Client: The target is a bacterial macro domain-containing protein.
Target sequence: MIALSEGSLLVAPVEALVNAVNTEGVMGKGIALQFKQAFPQMFKDYQAACRIGSIQLGEVHVFDLGGLAGGPRWIINFPTKGYWKSKSKLESIQQGLDDLVRKVDELNIKSIAIPPLGCGLGGL
Starting minibinder: MATMTIYIEFEDGKLKIRLSPESDDGKVDAVAVFSGKLLERVEKIQRRFERVNETPSAEESLLLVIYLLVQRIERRRRRRAQ

The predicted pose of the binder on its target:
Amino acid sequence: MIALSEGSLLVAPVEALVNAVNTEGVMGKGIALQFKQAFPQMFKDYQAACRIGSIQLGEVHVFDLGGLAGGPRWIINFPTKGYWKSKSKLESIQQGLDDLVRKVDELNIKSIAIPPLGCGLGGL
Amino acid sequence: MATMTIYIEFEDGKLKIRLSPESDDGKVDAVAVFSGKLLERVEKIQRRFERVNETPSAEESLLLVIYLLVQRIERRRRRRAQ
């Protein structure tokens, strides 16, 4: 049995953590809220990006934590909800994964932790 | 509410996945995982996700995402190896 608790993603022994976000500049509940509380500078950067329209479905937002010892270096904010023009949810996930793979390659990321994407907050 | 996390690692030129933070013994070759019956299941999940206005379960979403990610990474690896 796999038992996952709150915060287990945040302490994963990996180089990159994936966070499921919206395009509206809010990390208000669930895992996204935990990311905001743990990484306030990342949230500020994400929020600023949302304000200028840089956070869009189908593209990931990358924040560099600076590579301090013992922790991940990258937070990758993966939009799964937001303003869009006729994109399906699956299409948005597929395009986001294309961008994620590109970033993994560009940044030479060797390990990554991914939460469920596409389930959303209402997926219960 | 349980949240599942997928750990994807590159080890000795191979893509490895595990669903538990606890043990290296739980790592499997990502390409080998998606063959036979599991591939059929993932393809059914994908078609369902495309056709109906239902939200997949967390397990279904993770499985589909892993599959799509593995395909994309292996495609890029093959291109670089040539």

Consultant: All structures and binding effects discussed here are computed, not measured.

Client: What does M4Q/Q46F do in the opening round?

Consultant: Predicted binding is reduced. The binder's M4 grazes target I2 and I114–P116, and its Q46 grazes target L90 and Q94. The variant has no reliable pose, so neither substitution can be singled out.

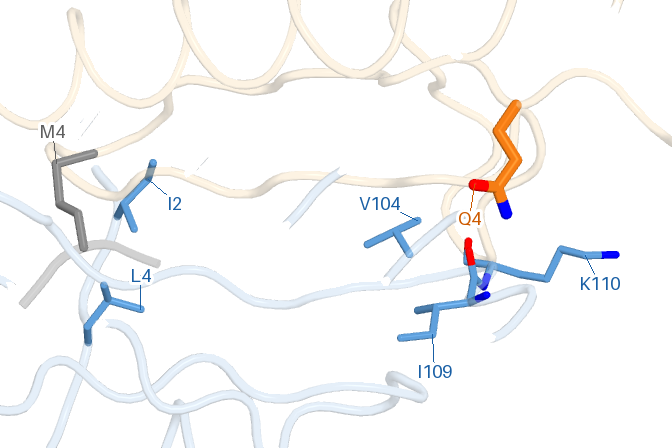
M4Q near target I2 and L4, overlaid on the earlier pose, with the old side chain gray, the new orange and the target blue. In every panel, a dashed line is a polar contact in that particular model; the discussion ignores those that don't recur across predictions.

Client: And F49H/A58L?

Consultant: Predicted binding is sharply reduced. Binder F49 rests against target K89 and L90, and binder A58 against target P116. A more polar ring or added bulk might disturb these contacts, but the new pose is too uncertain to tell.

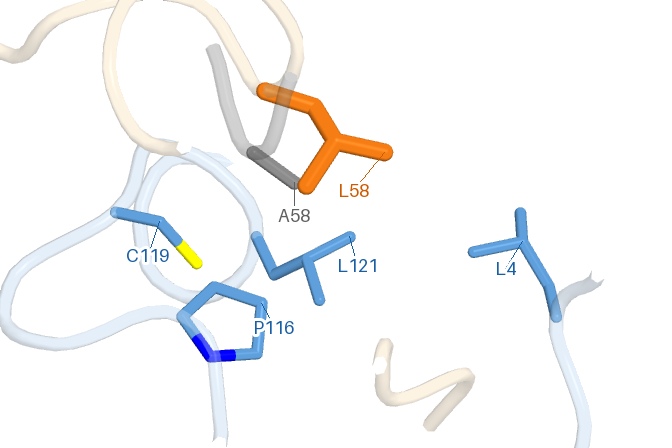
A58L near target P116, C119 and L121.

Client: How about F10L/R72Q?

Consultant: It greatly reduces predicted binding, leaving no trustworthy pose. Binder F10 lies against target K110, while binder R72 forms a salt bridge with target D98 that neutral glutamine cannot make. Either substitution could be responsible.

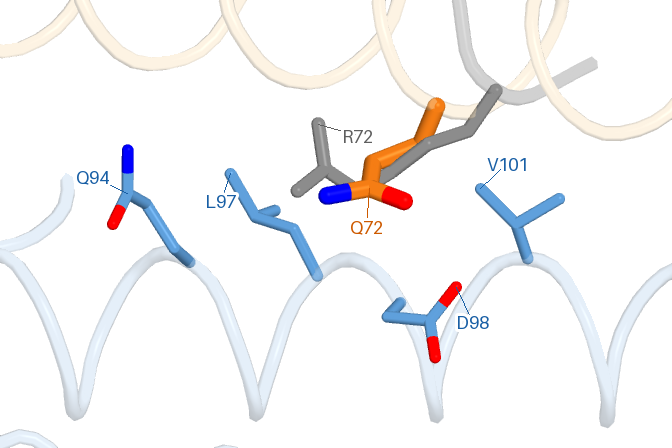
R72Q near target Q94, L97 and D98.

Client: What follows from M4I/S57I?

Consultant: Predicted binding is much reduced. Binder M4 and S57 touch the target only lightly, the latter at target C119. With no dependable pose for the variant, contacts cannot explain the drop.

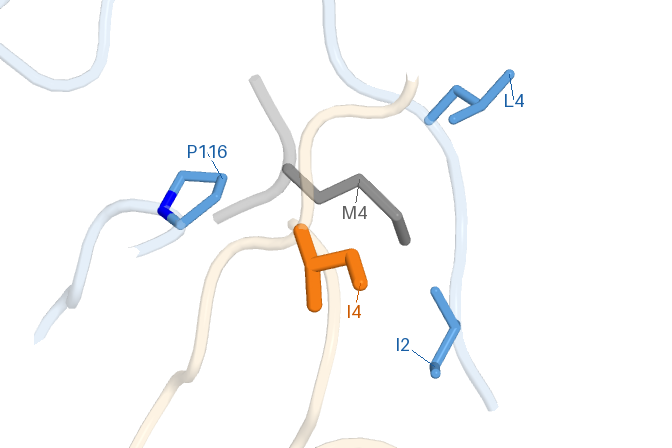
M4I near target I2, L4 and P116.

Client: And V65I?

Consultant: Predicted binding is essentially unchanged, so the starting design remains the running best. The larger side chain keeps target L117 and trades target L97 for P116, apparently an even exchange of hydrophobic contacts.

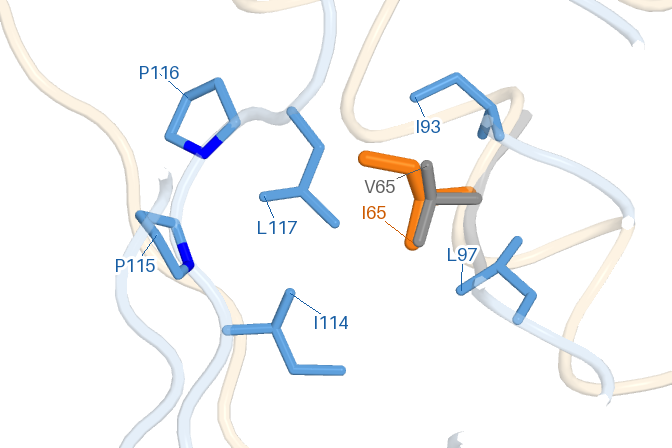
V65I among target L97, P116 and L117.

Client: What about L19R/T55I?

Consultant: Predicted binding is improved, making this the running best. Binder R19 reaches target A3, where leucine had no lasting contact, while I55 meets target C119 more loosely than threonine did. The pose shifts, and binder N53 gains a hydrogen bond to the backbone of target K89. The benefit may lie in this repositioning, but neither substitution can take sole credit.

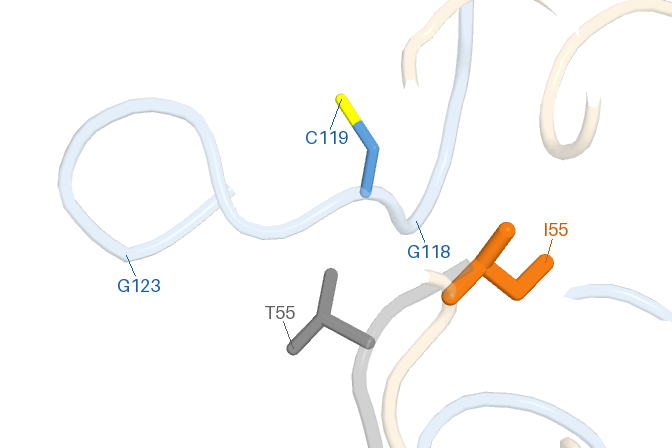
T55I near target G118 and C119.

Client: Adding A2S to that?

Consultant: That reduces predicted binding. The binder's serine brushes target E6 and G7, where alanine had no stable contact. Such slight contacts do not explain the loss.

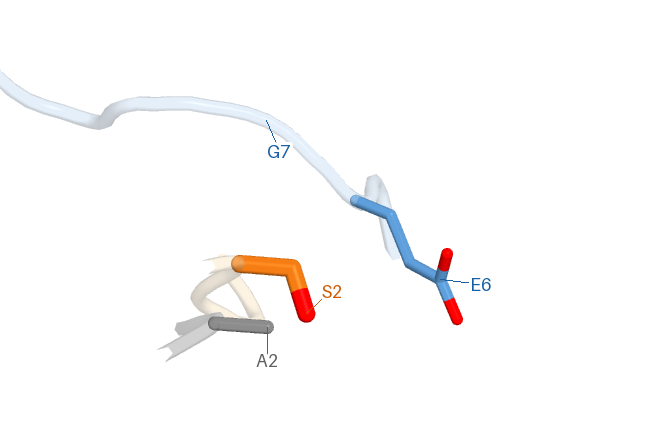
A2S beside target E6 and G7.

Client: What happens with V31A?

Consultant: Predicted binding is greatly improved, and V31A joins L19R/T55I in the running best. Neither side chain makes sustained contact with the target. Elsewhere, binder I8 settles against target I112 and I114, and binder R18 hydrogen-bonds to the backbone of target P13, though side-chain contacts with target K110 and R102 disappear. The effect seems indirect, perhaps through how the binder's own core fits together.

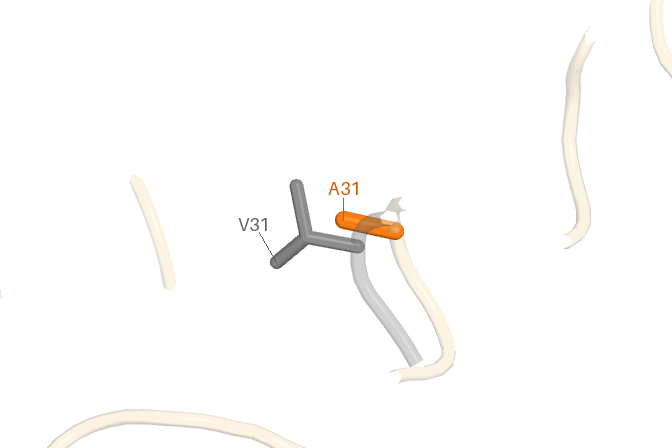
V31A, with no target residue close enough to show.

Client: Next, F10P/V65A?

Consultant: Predicted binding is heavily reduced. Binder P10 loses phenylalanine's contacts with target V104 and I112 and its backbone hydrogen bond to target K110. Proline has no amide hydrogen and suits strand pairing poorly. Binder A65 also loses target L97, so both substitutions may contribute.

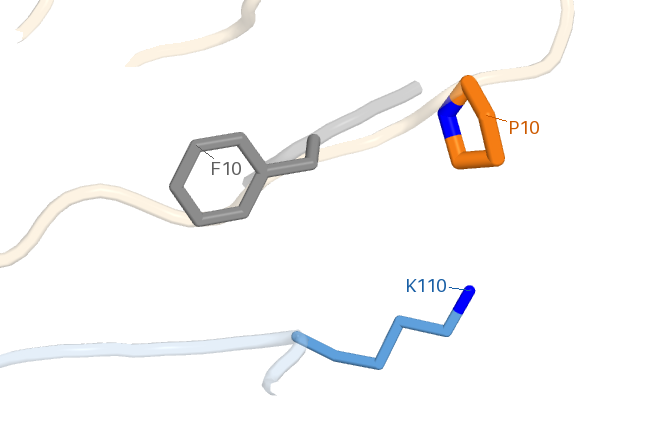
F10P near target K110, with the old binder overlaid on the new pose.

Client: What does I6L give?

Consultant: Predicted binding is about the same. Binder L6 keeps the backbone hydrogen bond to target I114 and adds contact with target L4, without earning a place in the running best.

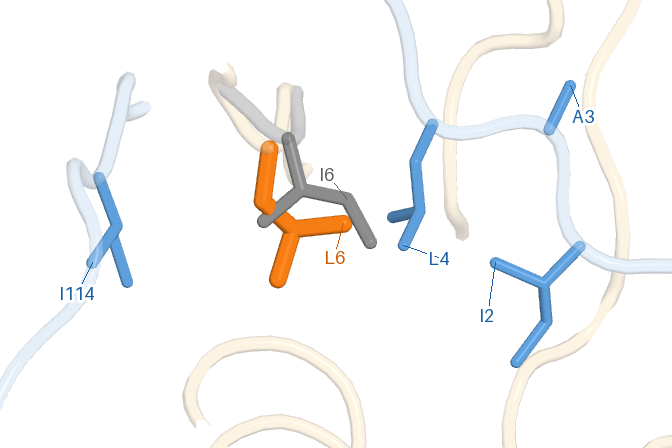
I6L near target L4 and I114.

Client: And I6L/P56K together?

Consultant: This leaves predicted binding effectively unchanged. Binder L6 behaves as before, and neither proline nor lysine at binder position 56 engages the target. Contacts gained and lost elsewhere seem to balance.

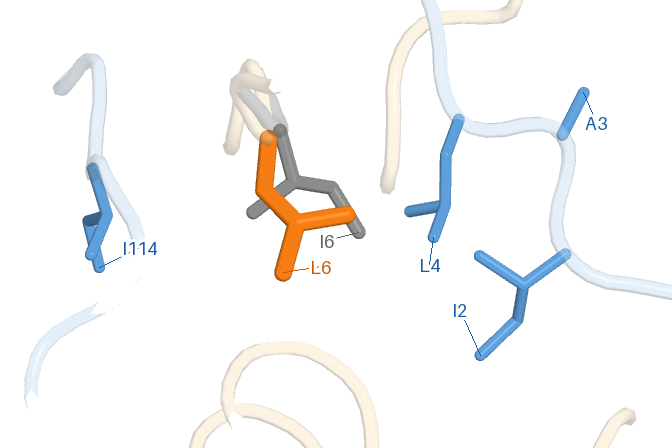
I6L beside target I2, L4 and I114.

Client: How does F49M fare?

Consultant: Predicted binding holds roughly level, and the running best stands. Methionine covers target K89 and L90 as phenylalanine does, suggesting that hydrophobic bulk serves here without an aromatic ring.

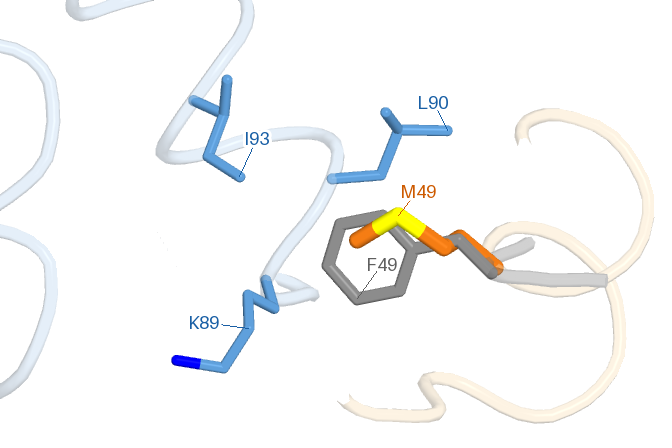
F49M against target K89 and L90.

Client: What about F10W/I66L?

Consultant: Predicted binding is strongly reduced. Binder W10 keeps phenylalanine's contacts and spreads onto target K110 and S111, while binder L66 newly skims target I2. Binder F34 loses target I2, and binder N53 loosens against target K89. Either substitution might unsettle the fit.

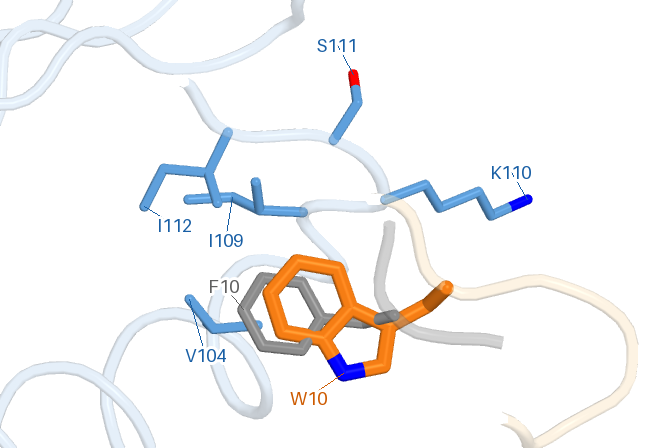
F10W near target V104, K110 and I112.

Client: And M4W?

Consultant: Predicted binding is reduced by a wide margin. Binder M4 lightly spans target L4, S5 and I114–P116, whereas tryptophan leans on L4 alone, and binder F34 loses target I2. Methionine's slender, flexible chain may fit where a rigid ring cannot.

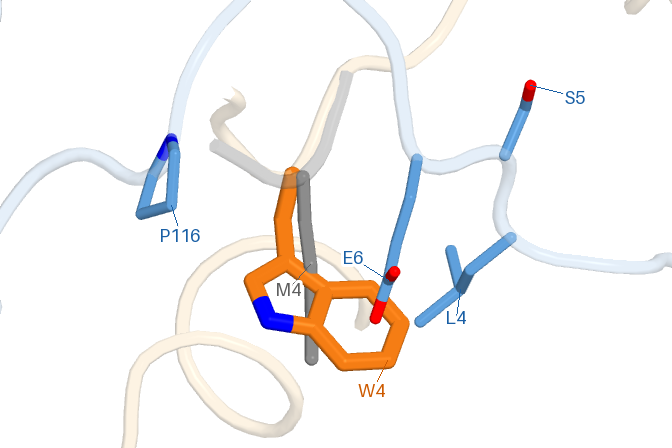
M4W near target L4, S5 and P116.

Client: What comes of E54R/A58L?

Consultant: It reduces predicted binding severely. Binder R54 loses glutamate's faint contact with target L121, and binder L58 extends from target P116 to C119. Other contacts with target I2, K89 and L97 vanish. Crowding is plausible, but the charge reversal could also matter.

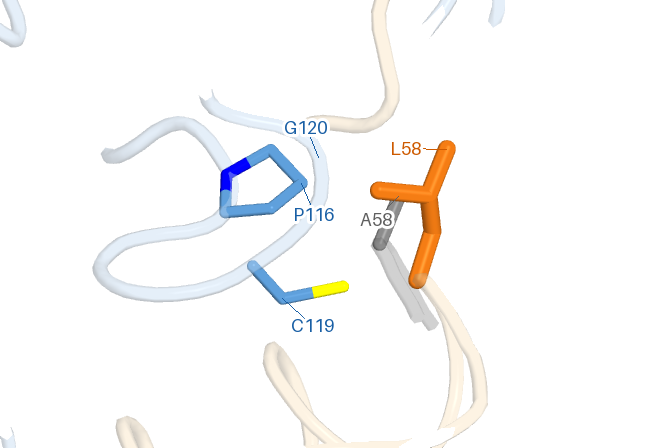
A58L beside target P116, C119 and G120.

Client: Then P21V/N53E?

Consultant: Predicted binding is far reduced. Binder V21 gives up proline's contact with target P13, only brushing A3 and S5. Binder E53 loses asparagine's hold on target S88 and K89, including the hydrogen bond. Binder T5's backbone bond to target S5 also goes, and the substitutions' roles cannot be separated.

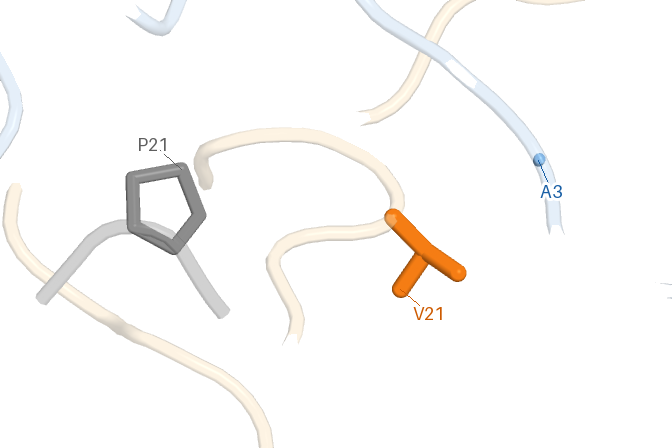
P21V near target A3, with the old binder overlaid on the new pose.

Client: How about I6L/A58P?

Consultant: Predicted binding is practically unchanged, so neither is kept. Binder L6 again adds target L4, and binder P58 meets target P116 and C119. Proline's compact ring is apparently tolerated near the start of this binder helix.

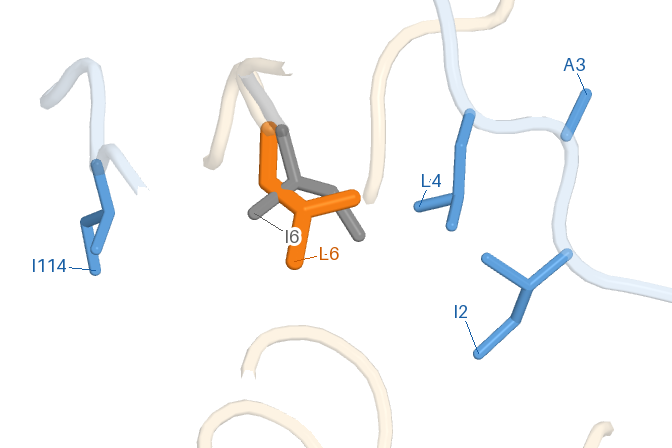
I6L next to target A3, L4 and I114.

Client: And E9Q/E50D?

Consultant: The pair reduces predicted binding. Binder Q9 still grazes target K110 and S111, and binder D50 still meets target L90, although binder N53 loosens against target K89. Removing a negative charge near K110 or shortening the binder's side chain at 50 might matter, but the contacts leave the cause unclear.

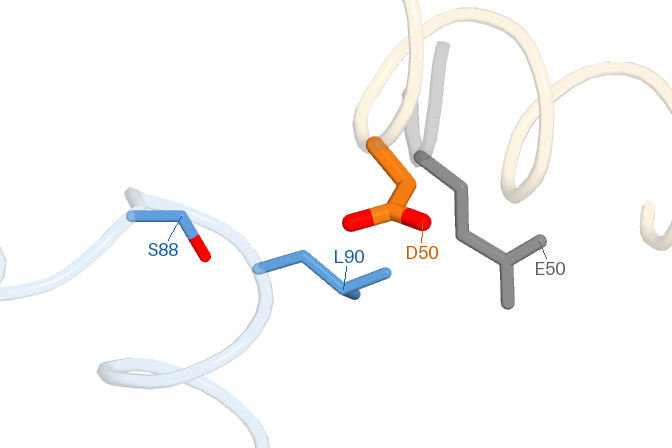
E50D near target S88 and L90.

Client: What does A58M do?

Consultant: Predicted binding is reduced. Methionine reaches past target P116 to C119 and L121, yet binder N53 again loosens against target K89. Considering leucine and proline too, this position seems to favor compact side chains over longer ones.

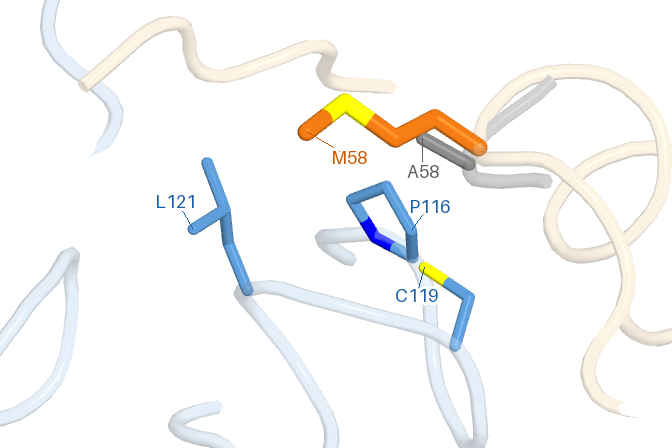
A58M near target P116, C119 and L121.

Client: Which design is best overall?

Consultant: The one carrying L19R/V31A/T55I, with a confidently modelled interface and predicted binding much improved over the start.
Final sequence: MATMTIYIEFEDGKLKIRRSPESDDGKVDAAAVFSGKLLERVEKIQRRFERVNEIPSAEESLLLVIYLLVQRIERRRRRRAQ

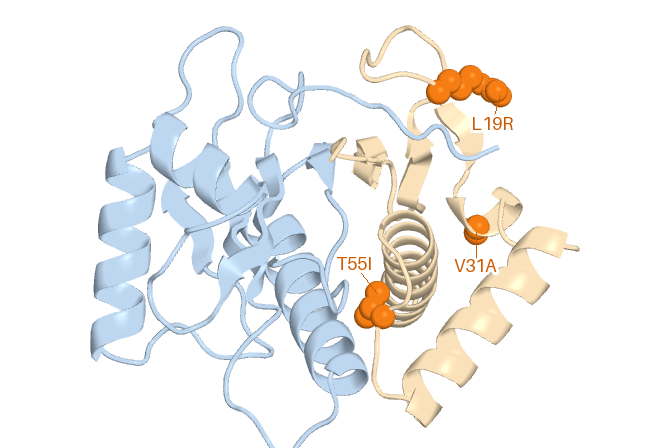
The final complex, with the target pale blue, the binder pale orange and the substituted side chains as orange spheres.

Client: So what does this target want from a binder?

Consultant: The predictions favor a strand that pairs with the target's backbone, through binder I6, I8 and F10 to target I114, I112 and K110. Hydrophobic side chains suit it: isoleucine or leucine at 6, isoleucine at 8 and phenylalanine at 10.

Alongside, a binder helix covers target P116, L117 and L97, with alanine or proline at 58, leucine at 62, 68 and 69, and valine or isoleucine at 65. Binder R72, R76 and R80 supply positive charge for target D98 and D105, though none is tested alone. Near target K89 and L90, the models favor phenylalanine or methionine at binder 49 and retain N53's hydrogen bond. Alanine at binder 31 helps from outside the interface, and the R19/I55 pair is favored.

The predictions argue against tryptophan at binder 4, serine at 2 and long side chains at 58. Replacing binder F10, P21 or N53 also looks risky, though that evidence comes only from paired substitutions. Touching more of the target does not by itself improve predicted binding.